Q: What chemical problem does this site pose for a binder?

A: The target, the Co-chaperone DjlA N-terminal domain-containing protein from Synechococcaceae, presents helices that mix charged, aromatic and aliphatic side chains. A binder must cover oily surface while repaying any polar group it takes away from water. All structures and changes in binding here are computed by a model, not measured.

Q: The target sequence is: MNPTTQHRLILKIVAGSAWADGHLEPQELAYLRSLLRRYGLEHDAELRELIQEPIPMAQTERWMADYLAQATETERLQLLGAIGNLMMADNAVSPEEHDLLDDYYTLMAGIPPRPESAPHLVKGVGQFFRRLVKAVRGDIA

The starting design, an 81-residue minibinder, is: SEEEEEEELFRRLLEKQARYFSRPDGPRPDRKEIIMKVLLSDIAPSPEEAIEFAKQMISLLEELGDEEGVRIARERLRELQ

What does E6K/R23I/I34A do to it?

A: This mutant is predicted to bind worse. It reverses a charge in the binder's first helix, removes one from a loop and shortens a side chain in the second helix. Neither it nor the start docks reliably, so contacts cannot explain the difference.

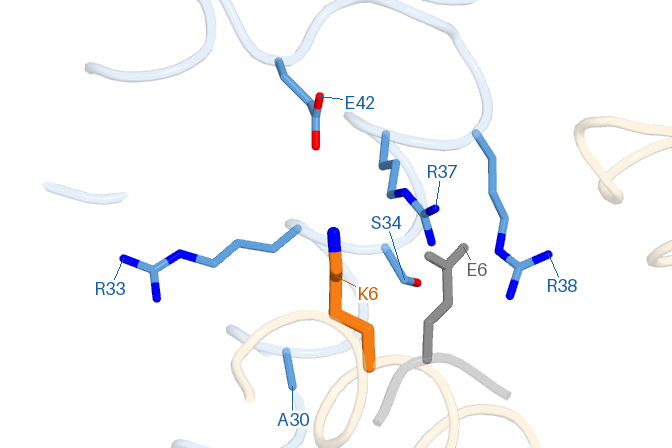
E6K near target Ser34, Arg37 and Arg38, with the old side chain gray, the new one orange and target residues blue. In every panel, a dashed line is a polar contact in that particular model; the text counts only contacts that most of the models share.

Q: What about K16D/V38I/L39D?

A: It is computed to be unfavorable. Two aspartates arrive, one in place of an oily leucine, but the binder's placement is still too uncertain to suggest a cause.

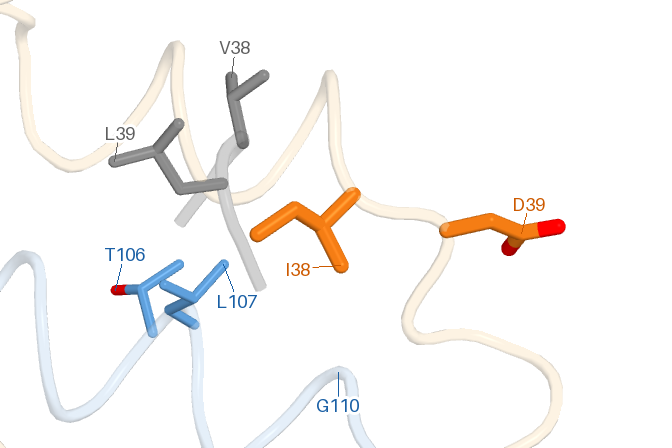
V38I and L39D near target Thr106, Leu107 and Gly110, with the old binder laid onto the new pose.

Q: And L9K/Q17F/Y20R, all in the first helix?

A: Predicted binding is worse. Adding two positive charges and relocating an aromatic ring yields no dependable interface.

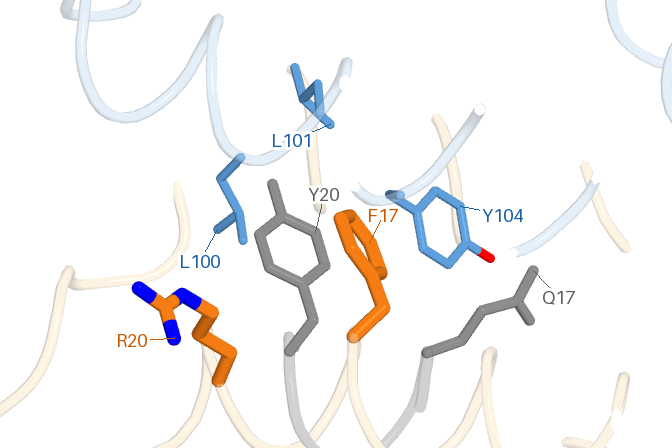
Y20R and Q17F near target Leu100, Leu101 and Tyr104, with the old binder laid onto the new pose.

Q: How does E6F/R31Y/V38I fare?

A: It too is computed to be unfavorable. Rings replace two charged side chains, yet the binder finds no settled position.

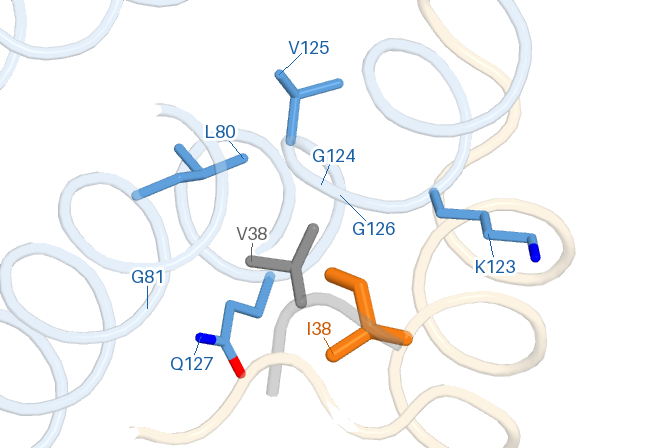
V38I with target Leu80, Gly81 and residues Lys123 to Gln127.

Q: Next is F10Q/P27R/E49W.

A: The model predicts worse binding, again without trustworthy contacts to interpret. The start remains the working design.

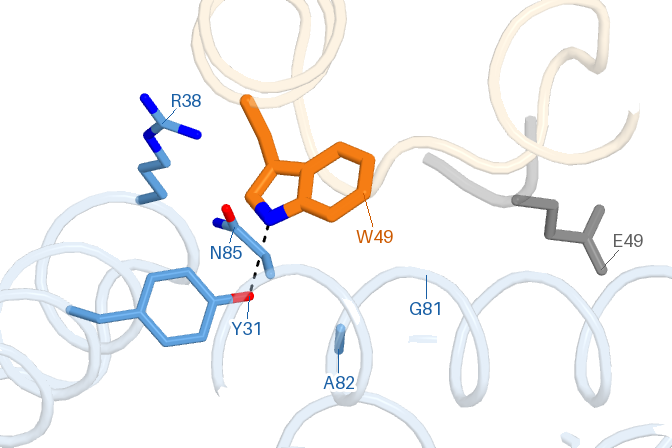
E49W near target Tyr31, Arg38 and Asn85, with the old binder laid onto the new pose.

Q: What happens with E6D/L9I/L13I?

A: This mutant is predicted to bind far better and becomes the working design. A well-defined interface appears where there was none. Binder Asp6 lies against target Ser34 and forms a salt bridge with Arg37. Binder Ile9 rests on target Ala30 and Tyr31, and binder Ile13 on target Tyr31 and Asn85.

The chemical classes are unchanged, which suggests that shape matters. Aspartate holds its charge closer to the helix than glutamate, and isoleucine branches nearer the backbone than leucine. The three arrive together, so none can take sole credit.

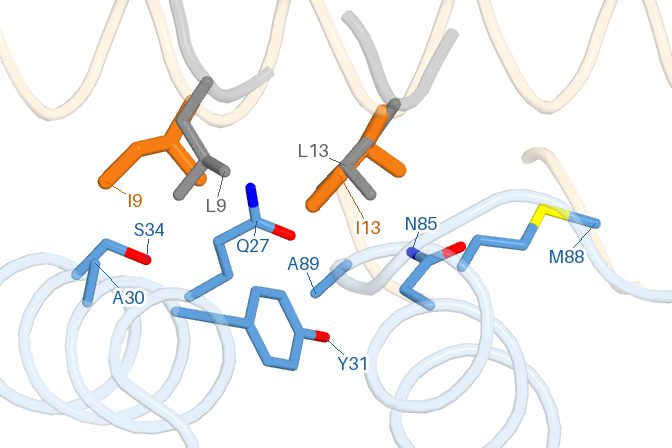
L13I and L9I with target Ala30, Tyr31, Asn85 and neighboring residues.

Q: From there, what does D6E/I13V/I43D do?

A: It is computed to be strongly unfavorable, and the defined docking disappears. Binder Asp6 has the salt bridge to target Arg37, Ile13 covers target Tyr31, and Ile43 makes a backbone hydrogen bond to target Arg38. A longer acid, a smaller hydrophobe or a new charge could each disturb that fit.

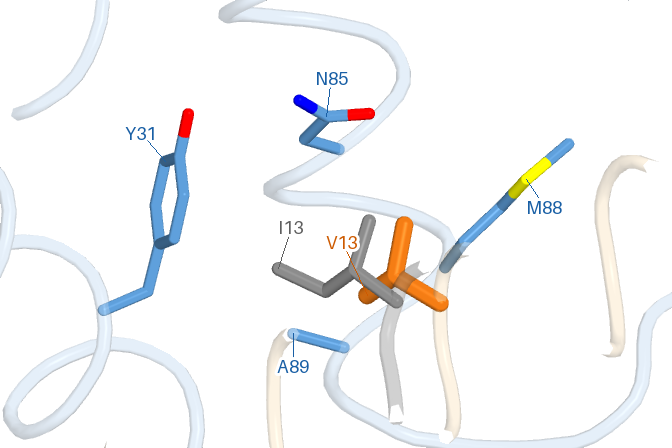
I13V with target Tyr31, Asn85, Met88 and Ala89.

Q: And D6Q/R31Y/V38F/P45Y?

A: Predicted binding is far worse, with no reliable placement left. Glutamine cannot keep binder Asp6's salt bridge. Rings also replace binder Arg31 beside target Thr106, binder Val38 against target Leu80 and Tyr105, and binder Pro45 against target Arg38. Crowding is plausible, though unproven.

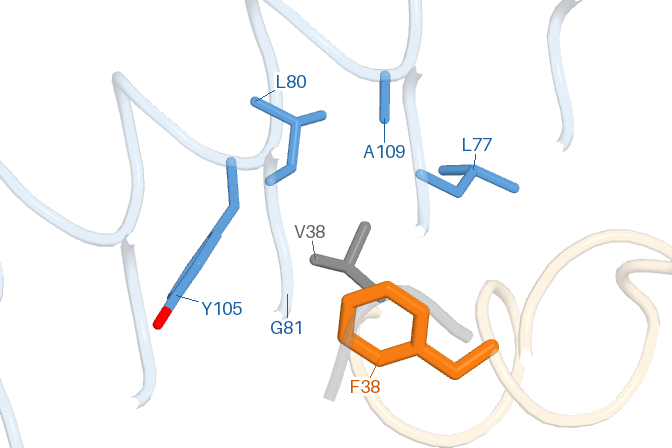
V38F near target Leu77, Leu80 and Tyr105, with the mutant laid onto the earlier design's pose.

Q: What comes of E2A/R31Q/A44S/E49Y?

A: The set is computed to be favorable and is carried forward. Binder Ala2 keeps the contact with target Arg37, and binder Gln31 keeps that with target Thr106. Two binder positions formerly without steady partners now reach the target: Ser44 grazes target Tyr39, and Tyr49 leans on target Arg38.

Elsewhere, binder Asp6 gains a hydrogen bond to target Ser34, while binder Phe10 and Ile43 meet target Leu35 and Gln78, respectively. The benefit may come from a slightly closer fit overall.

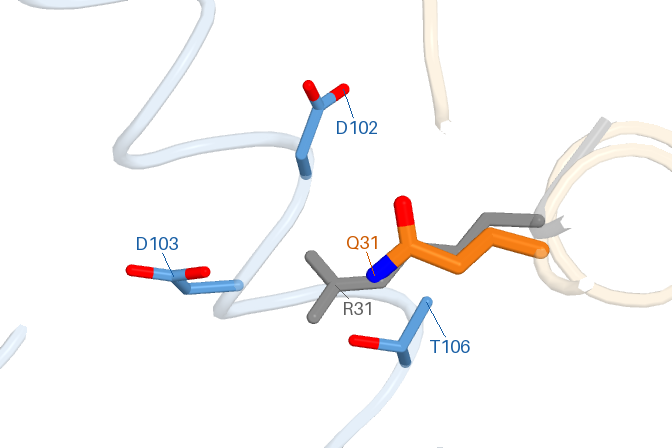
R31Q with target Asp102, Asp103 and Thr106.

Q: Then D25G/P47R/Y49D?

A: This one is predicted to bind better and becomes the working design. Binder positions 25 and 47 have no lasting target contact before or after, and Asp49 only brushes target Arg38, where the tyrosine lay against it. Binder Ile34 gains target Thr106, while binder Pro45 loses target Tyr39. These contacts do not explain the improvement.

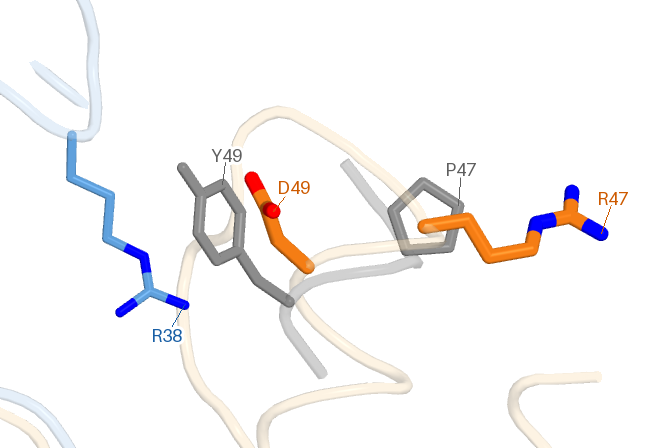
Y49D and P47R with target Arg38.

Q: How about I13L/I34L/D49N?

A: The model computes it to be unfavorable. Binder Leu13 retains the isoleucine's partners, target Tyr31, Asn85 and Ala89, and adds Met88. Binder Leu34 trades target Thr106 for Ala109, and Asn49 loses the faint contact with target Arg38.

Despite some gains nearby, binder Phe10 leaves target Tyr31 and binder Gln17 loses its hydrogen bond to target Tyr105. Leucine's different branching may nudge the helices, so touching more residues need not mean fitting better.

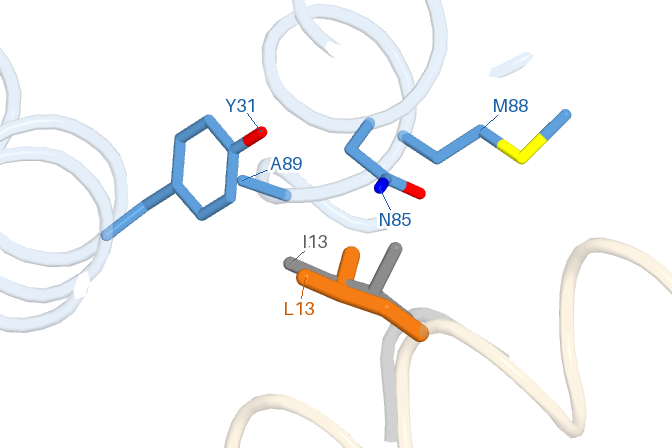
I13L with target Tyr31, Asn85, Met88 and Ala89.

Q: What is the result of F10M/R23N/K37F?

A: Binding is predicted to be much worse, and the binder shifts on the target. Binder Met10 keeps target Tyr31 and Arg38 but loses the ring's contact with Ser34. Binder Phe37 meets target Thr74, whereas the lysine met Leu77.

In the binder's loop, Arg23 lies on target His98 and forms salt bridges with Asp99 and Asp102. Short, neutral asparagine keeps none of this, a likely contributor to the loss.

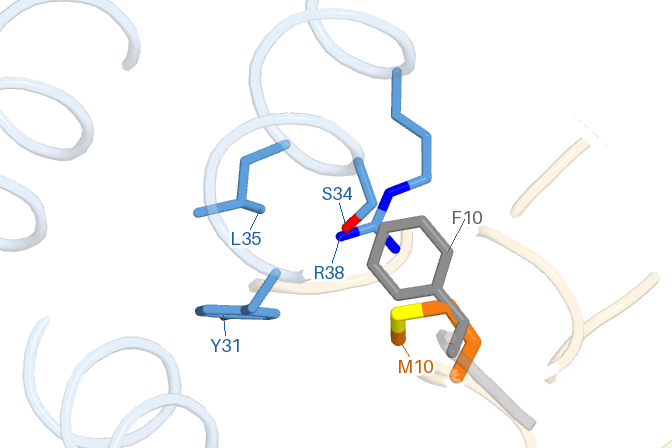
F10M with target Tyr31, Ser34, Leu35 and Arg38.

Q: And R28L/V38M/I43K?

A: It is computed to be very unfavorable, and the docking becomes uncertain. Replacing binder Arg28 removes a like charge near target Arg114, but also a side chain that hydrogen-bonds to the backbone of target Pro112. Methionine lengthens binder Val38 against target Leu80 and Tyr105. Lysine puts a charge where binder Ile43 nestles among target Ile10, Tyr39 and Gln78, which may be costly to shield from water.

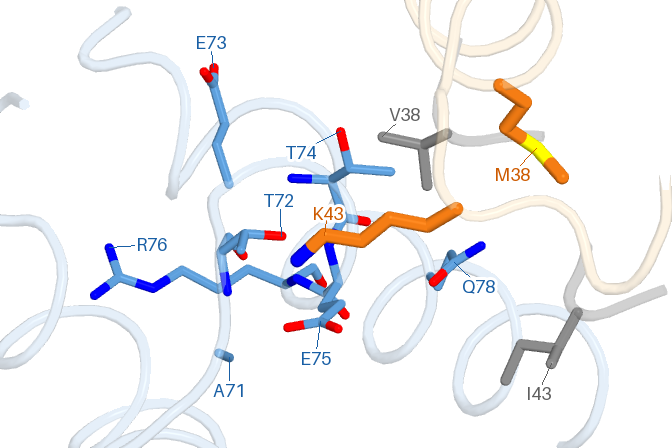
I43K and V38M with target residues Ala71 to Arg76 and Gln78, the mutant laid onto the earlier design's pose.

Q: What does F10W/R12Q/R23G give?

A: A mutant predicted to bind worse. Binder Trp10 keeps target Tyr31 and Arg38, reaches Leu35 and hydrogen-bonds to Ser34. Binder Gln12 just skims target Gln27, where the arginine had no steady partner.

However, binder Gly23 gives up the arginine's salt bridges, and binder Ile34 and Ile35 lose target Thr106. Both mutants that remove Arg23 from this interface fare worse, suggesting that its charge matters, although both also change Phe10.

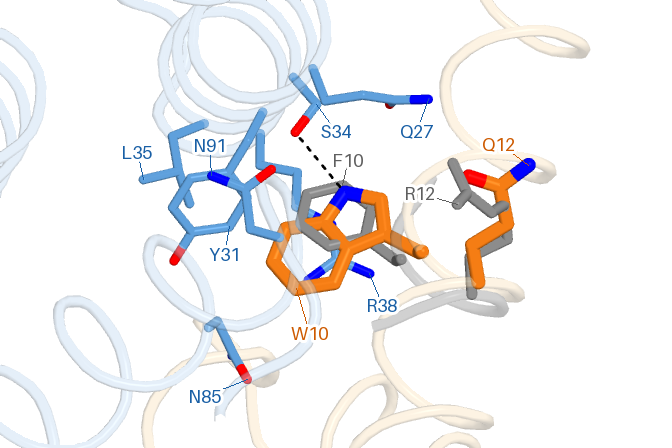
F10W and R12Q with target Gln27, Tyr31, Ser34, Leu35 and Arg38.

Q: How does F10N/Q31E/S41Q turn out?

A: Predicted binding is far worse. Binder Asn10 hydrogen-bonds to target Arg38 but no longer covers Tyr31 and Ser34 as the ring did. Binder Gln31 by now hydrogen-bonds to target Asp103, whereas glutamate loses that bond and sets a negative charge near target Asp102. Binder Gln41 keeps target Leu77 but loses the serine's contact with Gln78. Lost nonpolar coverage and charge repulsion probably both contribute.

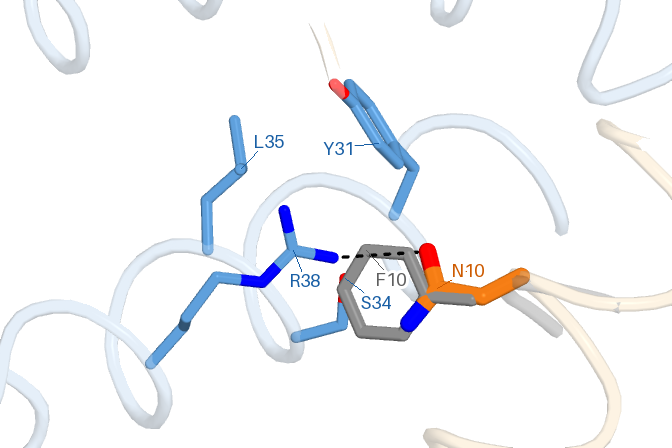
F10N with target Tyr31, Ser34, Leu35 and Arg38.

Q: And K16N/Y20A/L39Q?

A: This combination is computed to be favorable and is kept. Binder Leu39 touches only target Tyr105, but Gln39 lies along target Gly81, Gly84, Asn85 and Tyr105, hydrogen-bonding to the last two. Glycines leave room for a close approach, and an amide can both donate and accept hydrogen bonds.

Binder Asn16 preserves the lysine's hydrogen bond to the backbone of target Met88, though not the one to Asn91. Binder Ala20 gives up the tyrosine's broad contact and its hydrogen bond to target Asp102, merely grazing Met88 and His98. Binder Gln17 loses its hydrogen bonds to target Asn85 and Tyr105, while binder Glu5 gains salt bridges with target Arg33 and Arg37. Gln39 plausibly offsets the losses, but no mutant isolates it.

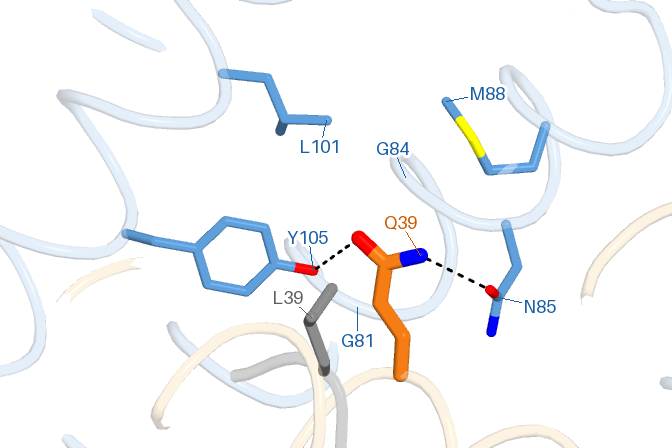
L39Q with target Gly81, Gly84, Asn85 and Tyr105 among its neighbors.

Q: Which design is best overall?

A: That last mutant, which is predicted to bind far better than the start, with a confidently modelled interface. It combines E6D/L9I/L13I, E2A/R31Q/A44S/E49Y, D25G/P47R/Y49D and K16N/Y20A/L39Q.

Its sequence is: SAEEEDEEIFRRILENQARAFSRPGGPRPDQKEIIMKVQLSDISPSREDAIEFAKQMISLLEELGDEEGVRIARERLRELQ

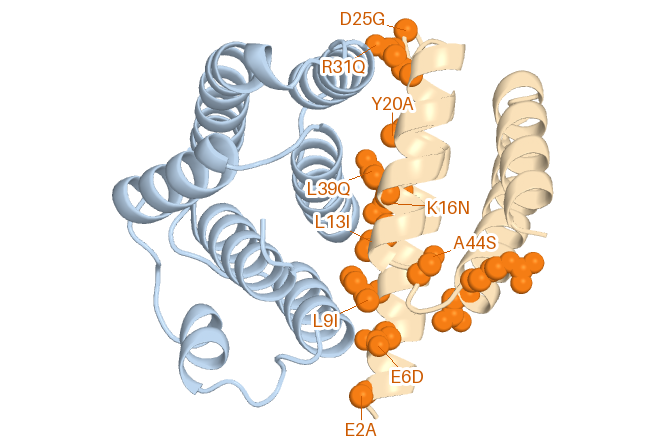
The final complex, with the target pale blue, the binder pale orange and side chains that differ from the start as orange spheres.

Q: So what does this target want from a binder?

A: The predictions favor a nonpolar center with matched charges on either side. On the binder's first helix, Ile9 and Ile13 cover target Tyr31 and Ala89, and the ring of Phe10 lies against target Ser34 and Arg38. Acids at binder positions 5 and 6, with short aspartate at 6, meet the basic patch of target Arg33 and Arg37. Binder Arg23 answers target Asp99 and Asp102, with neutral Gln31 hydrogen-bonding to target Asp103 and Thr106.

On the binder's second helix, aliphatic Ile34, Ile35 and Val38 gather around target Tyr105. Binder Gln39 supplies an amide for target Asn85 and Tyr105, and binder Asp42 bonds to target Tyr31, Arg38 and Asn85.

Since every mutant carries several replacements, the cautions are inferences. The predictions disfavor removing binder Arg23, replacing Phe10, enlarging Val38, placing an acid at 31 or putting a charge at 43. Even swapping isoleucine for leucine or valine at binder position 13 deserves care.